Binding a nanobody to a Bacteroidota UPF0102 protein

The target was DCY97_11810, a UPF0102 protein from Bacteroidota. Its site combined an exposed strand with neighbouring loops and helices, mixing hydrophobic patches with charged side chains.

Target sequence: MSEHNETGKIGEEVAREFLIKKGYRILDVNWRYNFKEIDIVAQQNNTMVFVEVKTRATLAFELPQEAVTLKKMRHLVYAADAYLTQKHLDLNSRFDIVTVLAAEPFRVLEHLEDAFRPNELL

Starting nanobody sequence: EVQLVESGGGLVQAGGSLRLSCAASGFTFSNSLLGWYRQAPGKQRVVVASIDLEGGTNYPDSVKGRFTISRDNAKNTVYLQMNSLKPEDTAVYYCAKAFDYRLGASHWGQGTQVTVSS

Here is the predicted structure of the unmutated complex.
């Protein structure tokens, strides 16, 4: 496994543990549909929460950081819709981004709740 | 709209102390990575403290042991306690919120001047 894949897996594990500690129920991890992936599927109360995990190598605030791309956001929305359909769920949903520091010790840096909405991606 | 408003700067003698405050609004403060930067005339803006959403902090060696970042999530306020100030600490100090991935940008306040005299 490449160092990038291992770093991403550790980041997702750290994000998952963070969400559990925050009181979220984890329903699935690395859920796939038609070559799209949802890093974490969680539930907070009666809201489905689809989470993209983003890792950062540094704590510098000035560095250009690529936003989660519009393409990635569209893929996440597509996969989330498939998830809700397959599970026969009619719940409100939310898309979150969790940012993890990719340097030992790995830790969650921020949690952007409701980071984007499907209608904002058209 | 994200807003960050710094206060508490001023003139202080070497060896003295100041406490900076940053009032924040327009985002979920308790979930955010926050920090303080400074910029001396003709120099790059550099980080002097950061604090993550769980309270983990980081400092460069130049200020470690003298500066302390803290946050009050109930007041949406981040602080920088600066002790044992030196003339080389003279700069404009900025409060910052880490990158907004939707916009791909960091957010900054207007800054507060700190001047440390000999």
């Amino acid at each position: 496994m490449s160092e990038h894949n291992e770093t991403g897996k550790i980041g997702e594990e750290v994000a998952r543990e963070f969400l559990i500690k925050k009181g979220y129920r984890i329903l699935d991890v690395n859920w796939r549909y038609n070559f799209k992936e949802i890093d974490i599927v969680a539930q907070q109360n009666n809201t489905m929460v689809f989470v993209e995990v983003k890792t950062r190598a540094t704590l510098a605030f000035e560095l250009p950081q690529e936003a989660v791309t519009l393409k990635k956001m569209r893929h996440l929305v597509y996969a989330a819709d498939a998830y809700l359909t397959q599970k026969h769920l009619d719940l409100n949903s939310r898309f979150d981004i969790v940012t993890v520091l990719a340097a030992e010790p790995f830790r969650v840096l921020e949690h952007l709740e409701d980071a984007f909405r499907p209608n904002e991606l058209l | 709209e994200v807003q960050l408003v710094e206060s508490g700067g001023g003139l202080v003698q070497a060896g003295g102390s100041l406490r900076l405050s940053c009032a924040a609004s327009g985002f979920t403060f308790s979930n955010s990575l926050l920090g303080w930067y400074r910029q001396a005339p003709g120099k790059q803006r550099v980080v002097v403290a950061s604090i993550d959403l769980e309270g983990g902090t980081n400092y460069p060696d130049s200020v470690k042991g003298r500066f302390t970042i803290s946050r009050d999530n109930a007041k949406n306020t981040v602080y920088l306690q600066m002790n044992s100030l030196k003339p080389e600490d003279t700069a404009v100090y900025y409060c910052a919120k880490a990158f907004d991935y939707r916009l791909g940008a960091s957010h900054w306040g207007q800054g507060t001047q700190v001047t440390v005299s000999s």

All structures were predicted, and every outcome was computed from their interfaces rather than measured. Numbering runs sequentially along each chain, not by an antibody scheme.

Initially, binder Asn31 in CDR1 and Leu53 in CDR2 made backbone hydrogen bonds with the target strand at His111 and Leu109, respectively. Binder residues including Leu33, Tyr37 and Ala96 surrounded target Phe61. This design served as the first lead.

Round 1 combined p.Asp52Trp, p.Tyr101Leu and p.Gly104Asn. Asp52 had formed a salt bridge with target Arg107 and touched Leu109, Tyr101 had lain against target Lys54, Ala67, Ile97 and Thr99, and Gly104 had no steady partner. The design ranked far lower and could not be placed confidently. Losing the charge pair or aromatic packing may have contributed, but no edit was isolated.

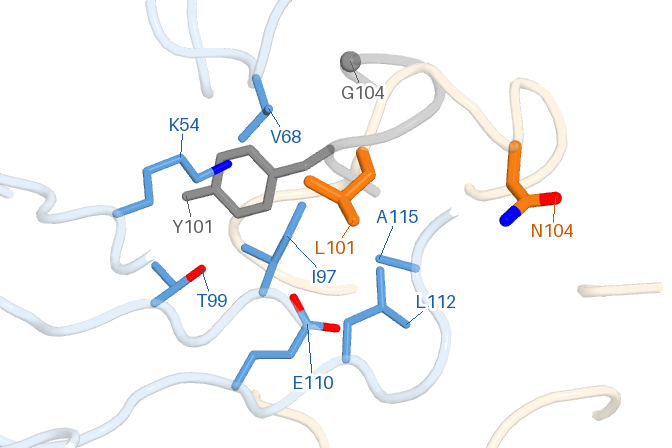
The p.Tyr101Leu and p.Gly104Asn edits with target Lys54, Ile97 and Thr99; old side chains are gray, new ones orange and target residues blue. Each close-up shows one of several predicted models, with close polar atoms joined by dashes; the discussion ignores those that don't recur across predictions.

Round 2 tried p.Gly104Arg alone, at a CDR3 position without steady contacts. It ranked far below the current lead. No reliable binding geometry emerged, so contacts could not explain the drop; perhaps this version of the loop needed glycine's flexibility.

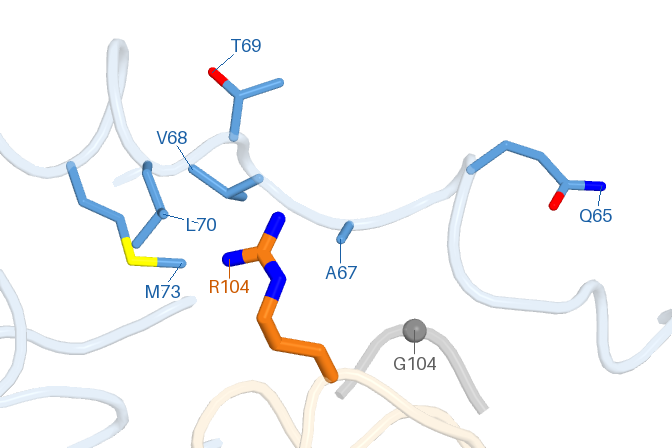
The p.Gly104Arg edit with target Val68, Leu70 and Met73.

Round 3 introduced p.Asn58Asp, p.Ala98Gly and p.Ser106Tyr. Asn58 had rested on target Leu59, while Ala98 touched target Phe61 and Ser106 hydrogen-bonded to its backbone. The combination ranked higher and became the current lead. Asp58 stayed on Leu59, and Gly98 grazed target Phe61 and Glu110. Tyr106 spread over target Phe61, Glu62, Leu63 and Glu66, hydrogen-bonding to Glu66 and the Glu62 backbone. This broader coverage plausibly helped, though the edits shared the credit.

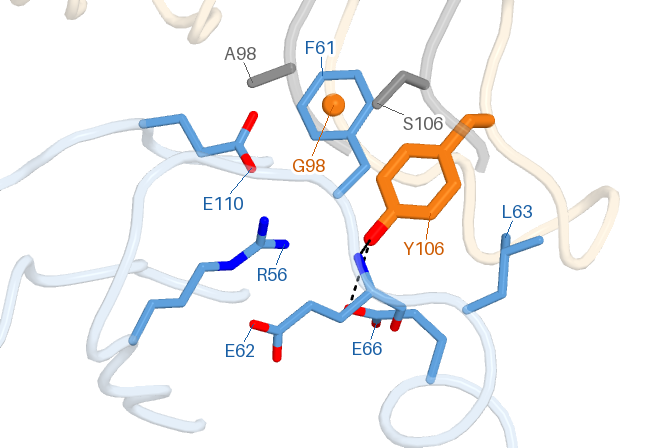
The p.Ser106Tyr and p.Ala98Gly edits with target Phe61, Glu62, Leu63 and Glu66.

In round 4, p.Gly98Ala restored a methyl group where glycine had grazed target Phe61 and Glu110. The reversal ranked lower, so glycine stayed. Alanine touched the same residues just as lightly, while binder Tyr106 lost its hydrogen bond to target Glu66. Glycine may have helped by letting CDR3 settle more comfortably.

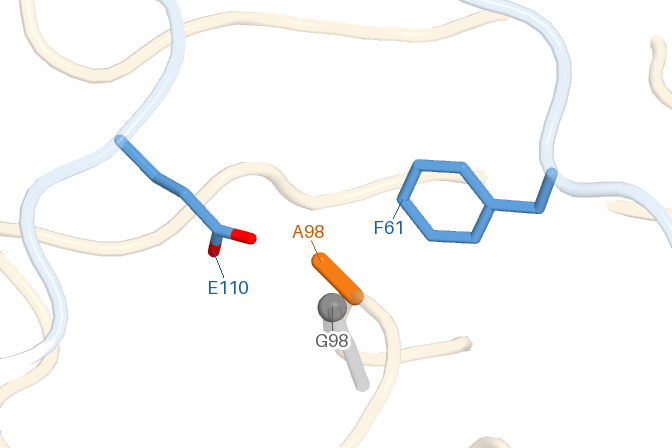
The p.Gly98Ala edit with target Phe61 and Glu110.

Round 5 paired p.Phe99Tyr with p.Gly104Arg. Phe99 had only brushed target Leu63, Glu66 and Leu112, and Gly104 still lacked a partner. Ranking higher, the pair was carried forward. Tyr99 settled against target Pro64 and Ala67, and Arg104 reached target Leu70 and hydrogen-bonded to the Glu120 backbone. Binder Tyr101 gained a hydrogen bond to the backbone of target Val68, while the Tyr106 bond to target Glu66 disappeared, suggesting it was dispensable. Given round 2, arginine's effect apparently depended on its surroundings, whether Tyr99 or the earlier edits.

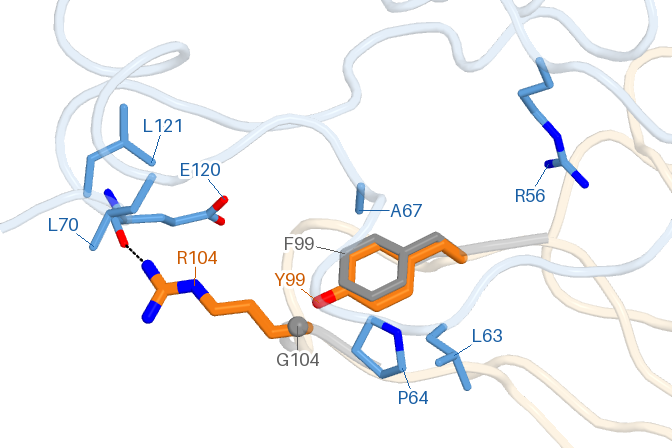
The p.Phe99Tyr and p.Gly104Arg edits with target Pro64, Ala67, Leu70 and Glu120.

Round 6 made p.Gly56Pro and p.Tyr106His. Gly56 had skimmed target Leu59 and Arg107, and Tyr106 had covered target Phe61 and Glu62. The result ranked far lower. Pro56 pressed against Arg107, while His106 kept Phe61 and the Glu62 backbone bond but no longer packed against Glu62. The smaller ring, a stiffened CDR2 or both could have been responsible.

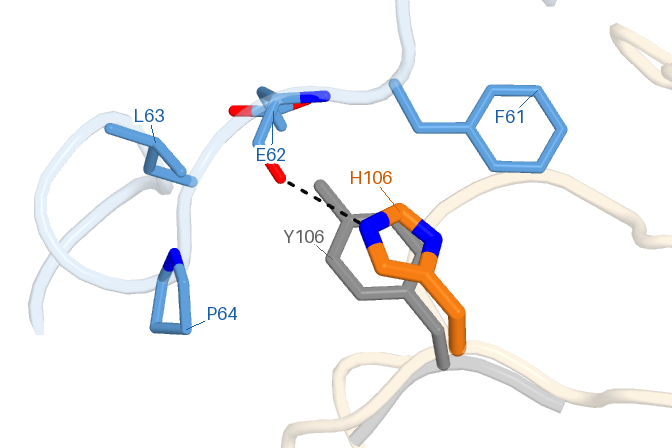
The p.Tyr106His edit with target Phe61 and Glu62.

Round 7 brought together p.Leu34Asp, p.Leu53Ile and p.Arg102Gly. Leu34 had scarcely met target Phe61, Leu53 had nestled among target Phe18, Val108, Leu109 and Glu110, and Arg102 had formed salt bridges with target Asp114 and Glu120. This variant ranked far lower, with no dependable placement. A charge at a probably inward-facing position, altered branching and lost salt bridges were all possible causes.

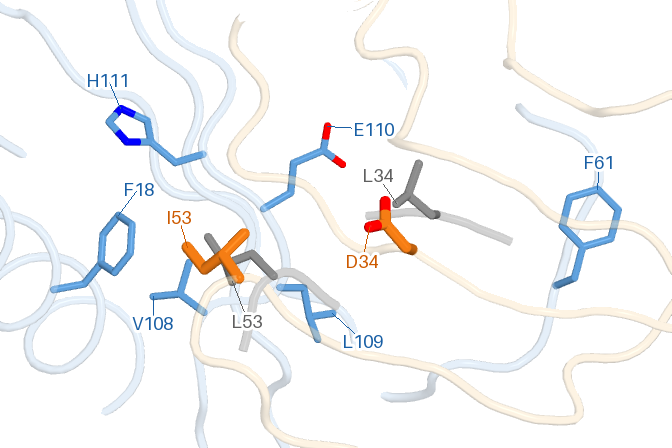
The p.Leu53Ile and p.Leu34Asp edits with target Phe18, Phe61, Val108 and Leu109.

In round 8, p.Ala105Lys changed a CDR3 residue with no lasting target contact. The ranking hardly moved, and alanine was retained. Lysine found no partner either, probably because it faced solvent.

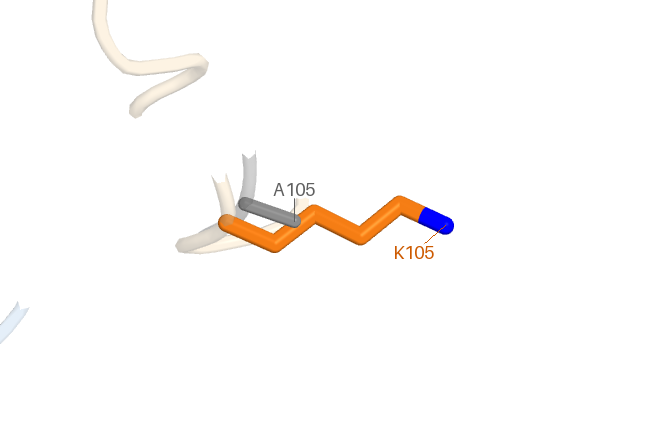
The p.Ala105Lys edit, with no target residue near enough to draw.

Round 9 applied p.Leu53Tyr to the leucine seated among target Phe18, Val108, Leu109 and Glu110. It ranked far lower than the current lead. Tyrosine preserved the backbone bond and touched Phe18 and Val108, but lost the packing against Leu109 and Glu110. Its long, flat ring seemed a poorer match for this patch.

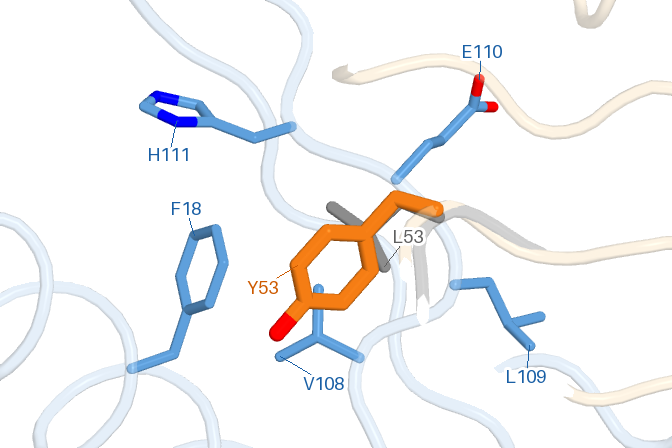
The p.Leu53Tyr edit with target Phe18, Val108, Leu109 and Glu110.

Round 10 tested p.Glu54Gly. Glu54, paired with target Lys21 in the starting design, by now only brushed target Phe18, Arg107 and Val108. The edit ranked higher and joined the current lead. Glycine made no steady contact, leaving the gain unexplained by contacts. Removing a poorly paired charge or relaxing the CDR2 turn may have helped.

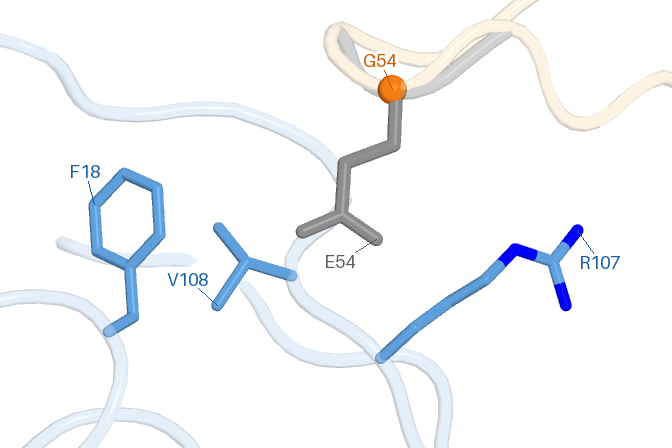
The p.Glu54Gly edit with target Phe18, Arg107 and Val108.

In round 11, p.Arg104Lys replaced the arginine that touched target Leu70 and bonded to the Glu120 backbone. The two designs ranked about level, and arginine stayed. Lysine held neither contact, suggesting that they contributed little.

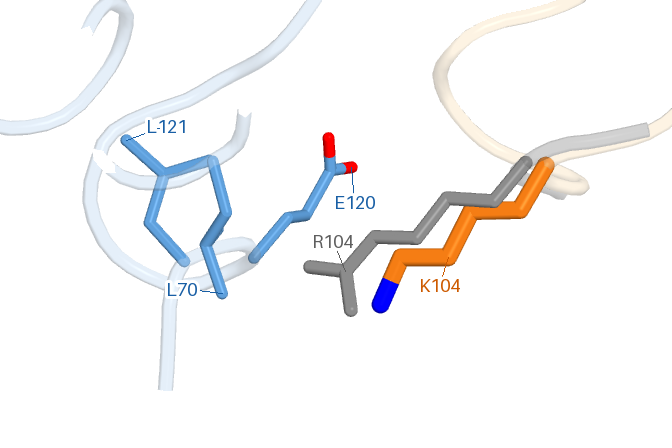
The p.Arg104Lys edit with target Leu70, Glu120 and Leu121.

Round 12 made p.Thr57Ala in CDR2, where threonine lightly touched target Leu59 and Arg107. The rank was essentially unchanged, and the edit was not kept. Alanine made the same glancing contacts, so the hydroxyl appeared unnecessary.

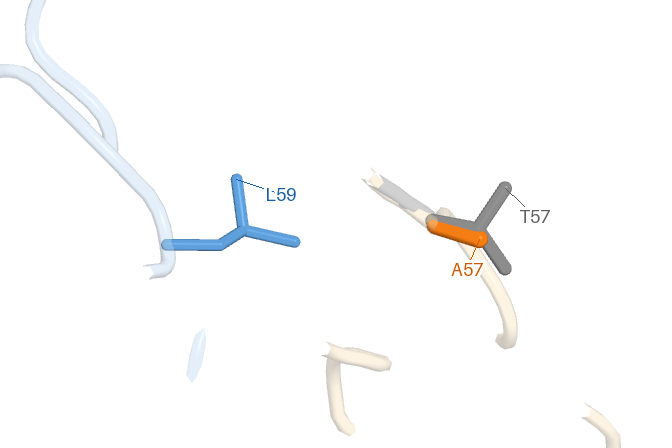
The p.Thr57Ala edit with target Leu59.

Round 13 tried p.Thr57Ser on that same threonine beside target Leu59 and Arg107. This too ranked alongside the current lead without replacing it. Serine skimmed the same residues, consistent with a tolerant position at the rim.

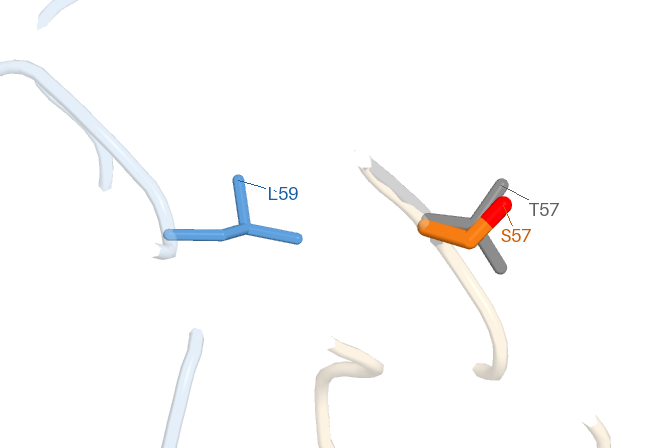
The p.Thr57Ser edit with target Leu59.

Round 14 combined p.Asn31Tyr, p.Ala96Leu and p.Tyr101Val. Asn31 had hydrogen-bonded to target Lys22 and His111, Ala96 had touched target Phe61, and Tyr101 had spanned target Ala67, Val68, Met73, Ile97 and Leu112. Together they ranked far lower. Tyr31 kept the His111 backbone bond but traded the Lys22 bond for packing. Leu96 still met Phe61, although binder Tyr37 lost its bond to that residue's backbone. Val101 reached only Met73 and Ile97. An underfilled hydrophobic patch was a plausible cost, inseparable here from the others.

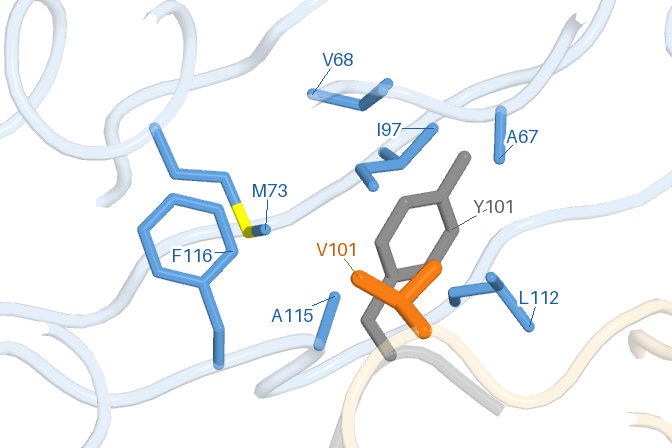
The p.Tyr101Val edit with target Ala67, Val68, Met73, Ile97 and Leu112.

Round 15 introduced p.Tyr99Trp, p.Tyr101Trp and p.Arg102Asn. Tyr99 had rested on target Pro64 and Ala67, Tyr101 had bonded to the target Val68 backbone, and Arg102 had paired with target Asp114 and Glu120. A far lower rank followed. Trp99 shifted to target Leu63, Trp101 kept its packing but lost the hydrogen bond, and Asn102 touched only target Phe116. Larger rings apparently could not offset the lost polar interactions, though no single cause was established.

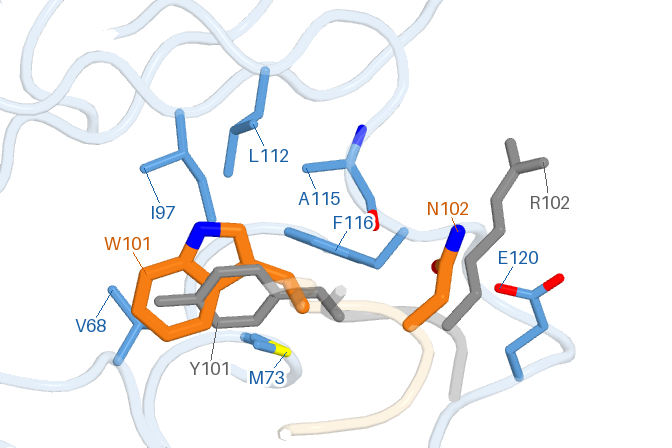
The p.Tyr101Trp and p.Arg102Asn edits with target Val68, Met73, Phe116 and Glu120.

In round 16, p.Leu53Ala shortened the side chain lying against target Phe18, Val108, Leu109 and Glu110. The design ranked far lower. Alanine retained only the backbone bond to Leu109, and binder Tyr99 lost contact with target Pro64. Taken with the tyrosine variant, this suggested that the patch needed leucine's size and shape as well as backbone pairing.

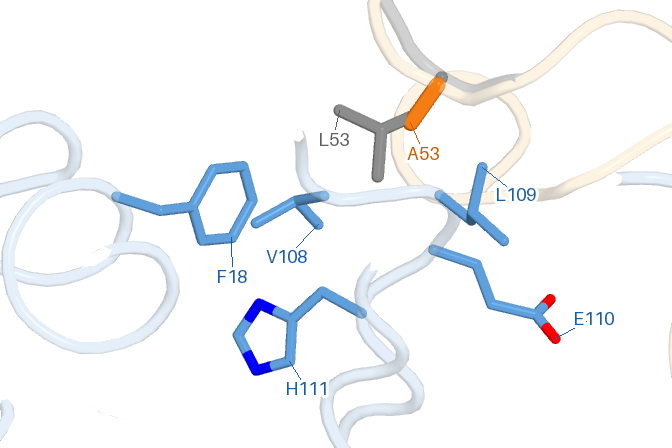
The p.Leu53Ala edit with target Phe18, Val108, Leu109 and Glu110.

The best design was the lead from round 10, carrying p.Glu54Gly, p.Asn58Asp, p.Ala98Gly, p.Phe99Tyr, p.Gly104Arg and p.Ser106Tyr. It ranked far higher than the start, and its interface was predicted with confidence.

Final nanobody sequence: EVQLVESGGGLVQAGGSLRLSCAASGFTFSNSLLGWYRQAPGKQRVVVASIDLGGGTDYPDSVKGRFTISRDNAKNTVYLQMNSLKPEDTAVYYCAKGYDYRLRAYHWGQGTQVTVSS

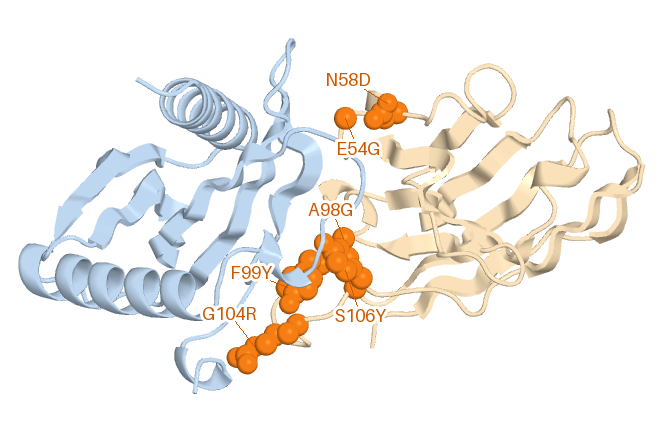
The final complex, with the target pale blue, the binder pale orange and side chains differing from the start as orange spheres.

The predictions favored a binder that paired with the target strand through the backbones of Asn31 and Leu53 and enclosed target Phe61 with Leu33, Tyr37, Ala96 and Tyr106. Leucine at 53 was the clearest side-chain preference, and glycine was favored over glutamate at 54 and alanine at 98. Less certainly, because these positions changed only in groups, the predictions favored tyrosines at 99, 101 and 106, the latter pair combining ring packing with hydrogen bonds to the target backbone. The same caution applied to the complementary charges, binder Asp52 against target Arg107 and binder Arg102 against target Asp114 and Glu120.

Binder positions 57 and 105 tolerated the edits tried, and 104 accepted arginine or lysine once the surrounding loop had changed. For predicted binding, the things to avoid were a much smaller or bulkier residue at 53 and combinations that removed the salt bridges or shrank the aromatic side chains of CDR3.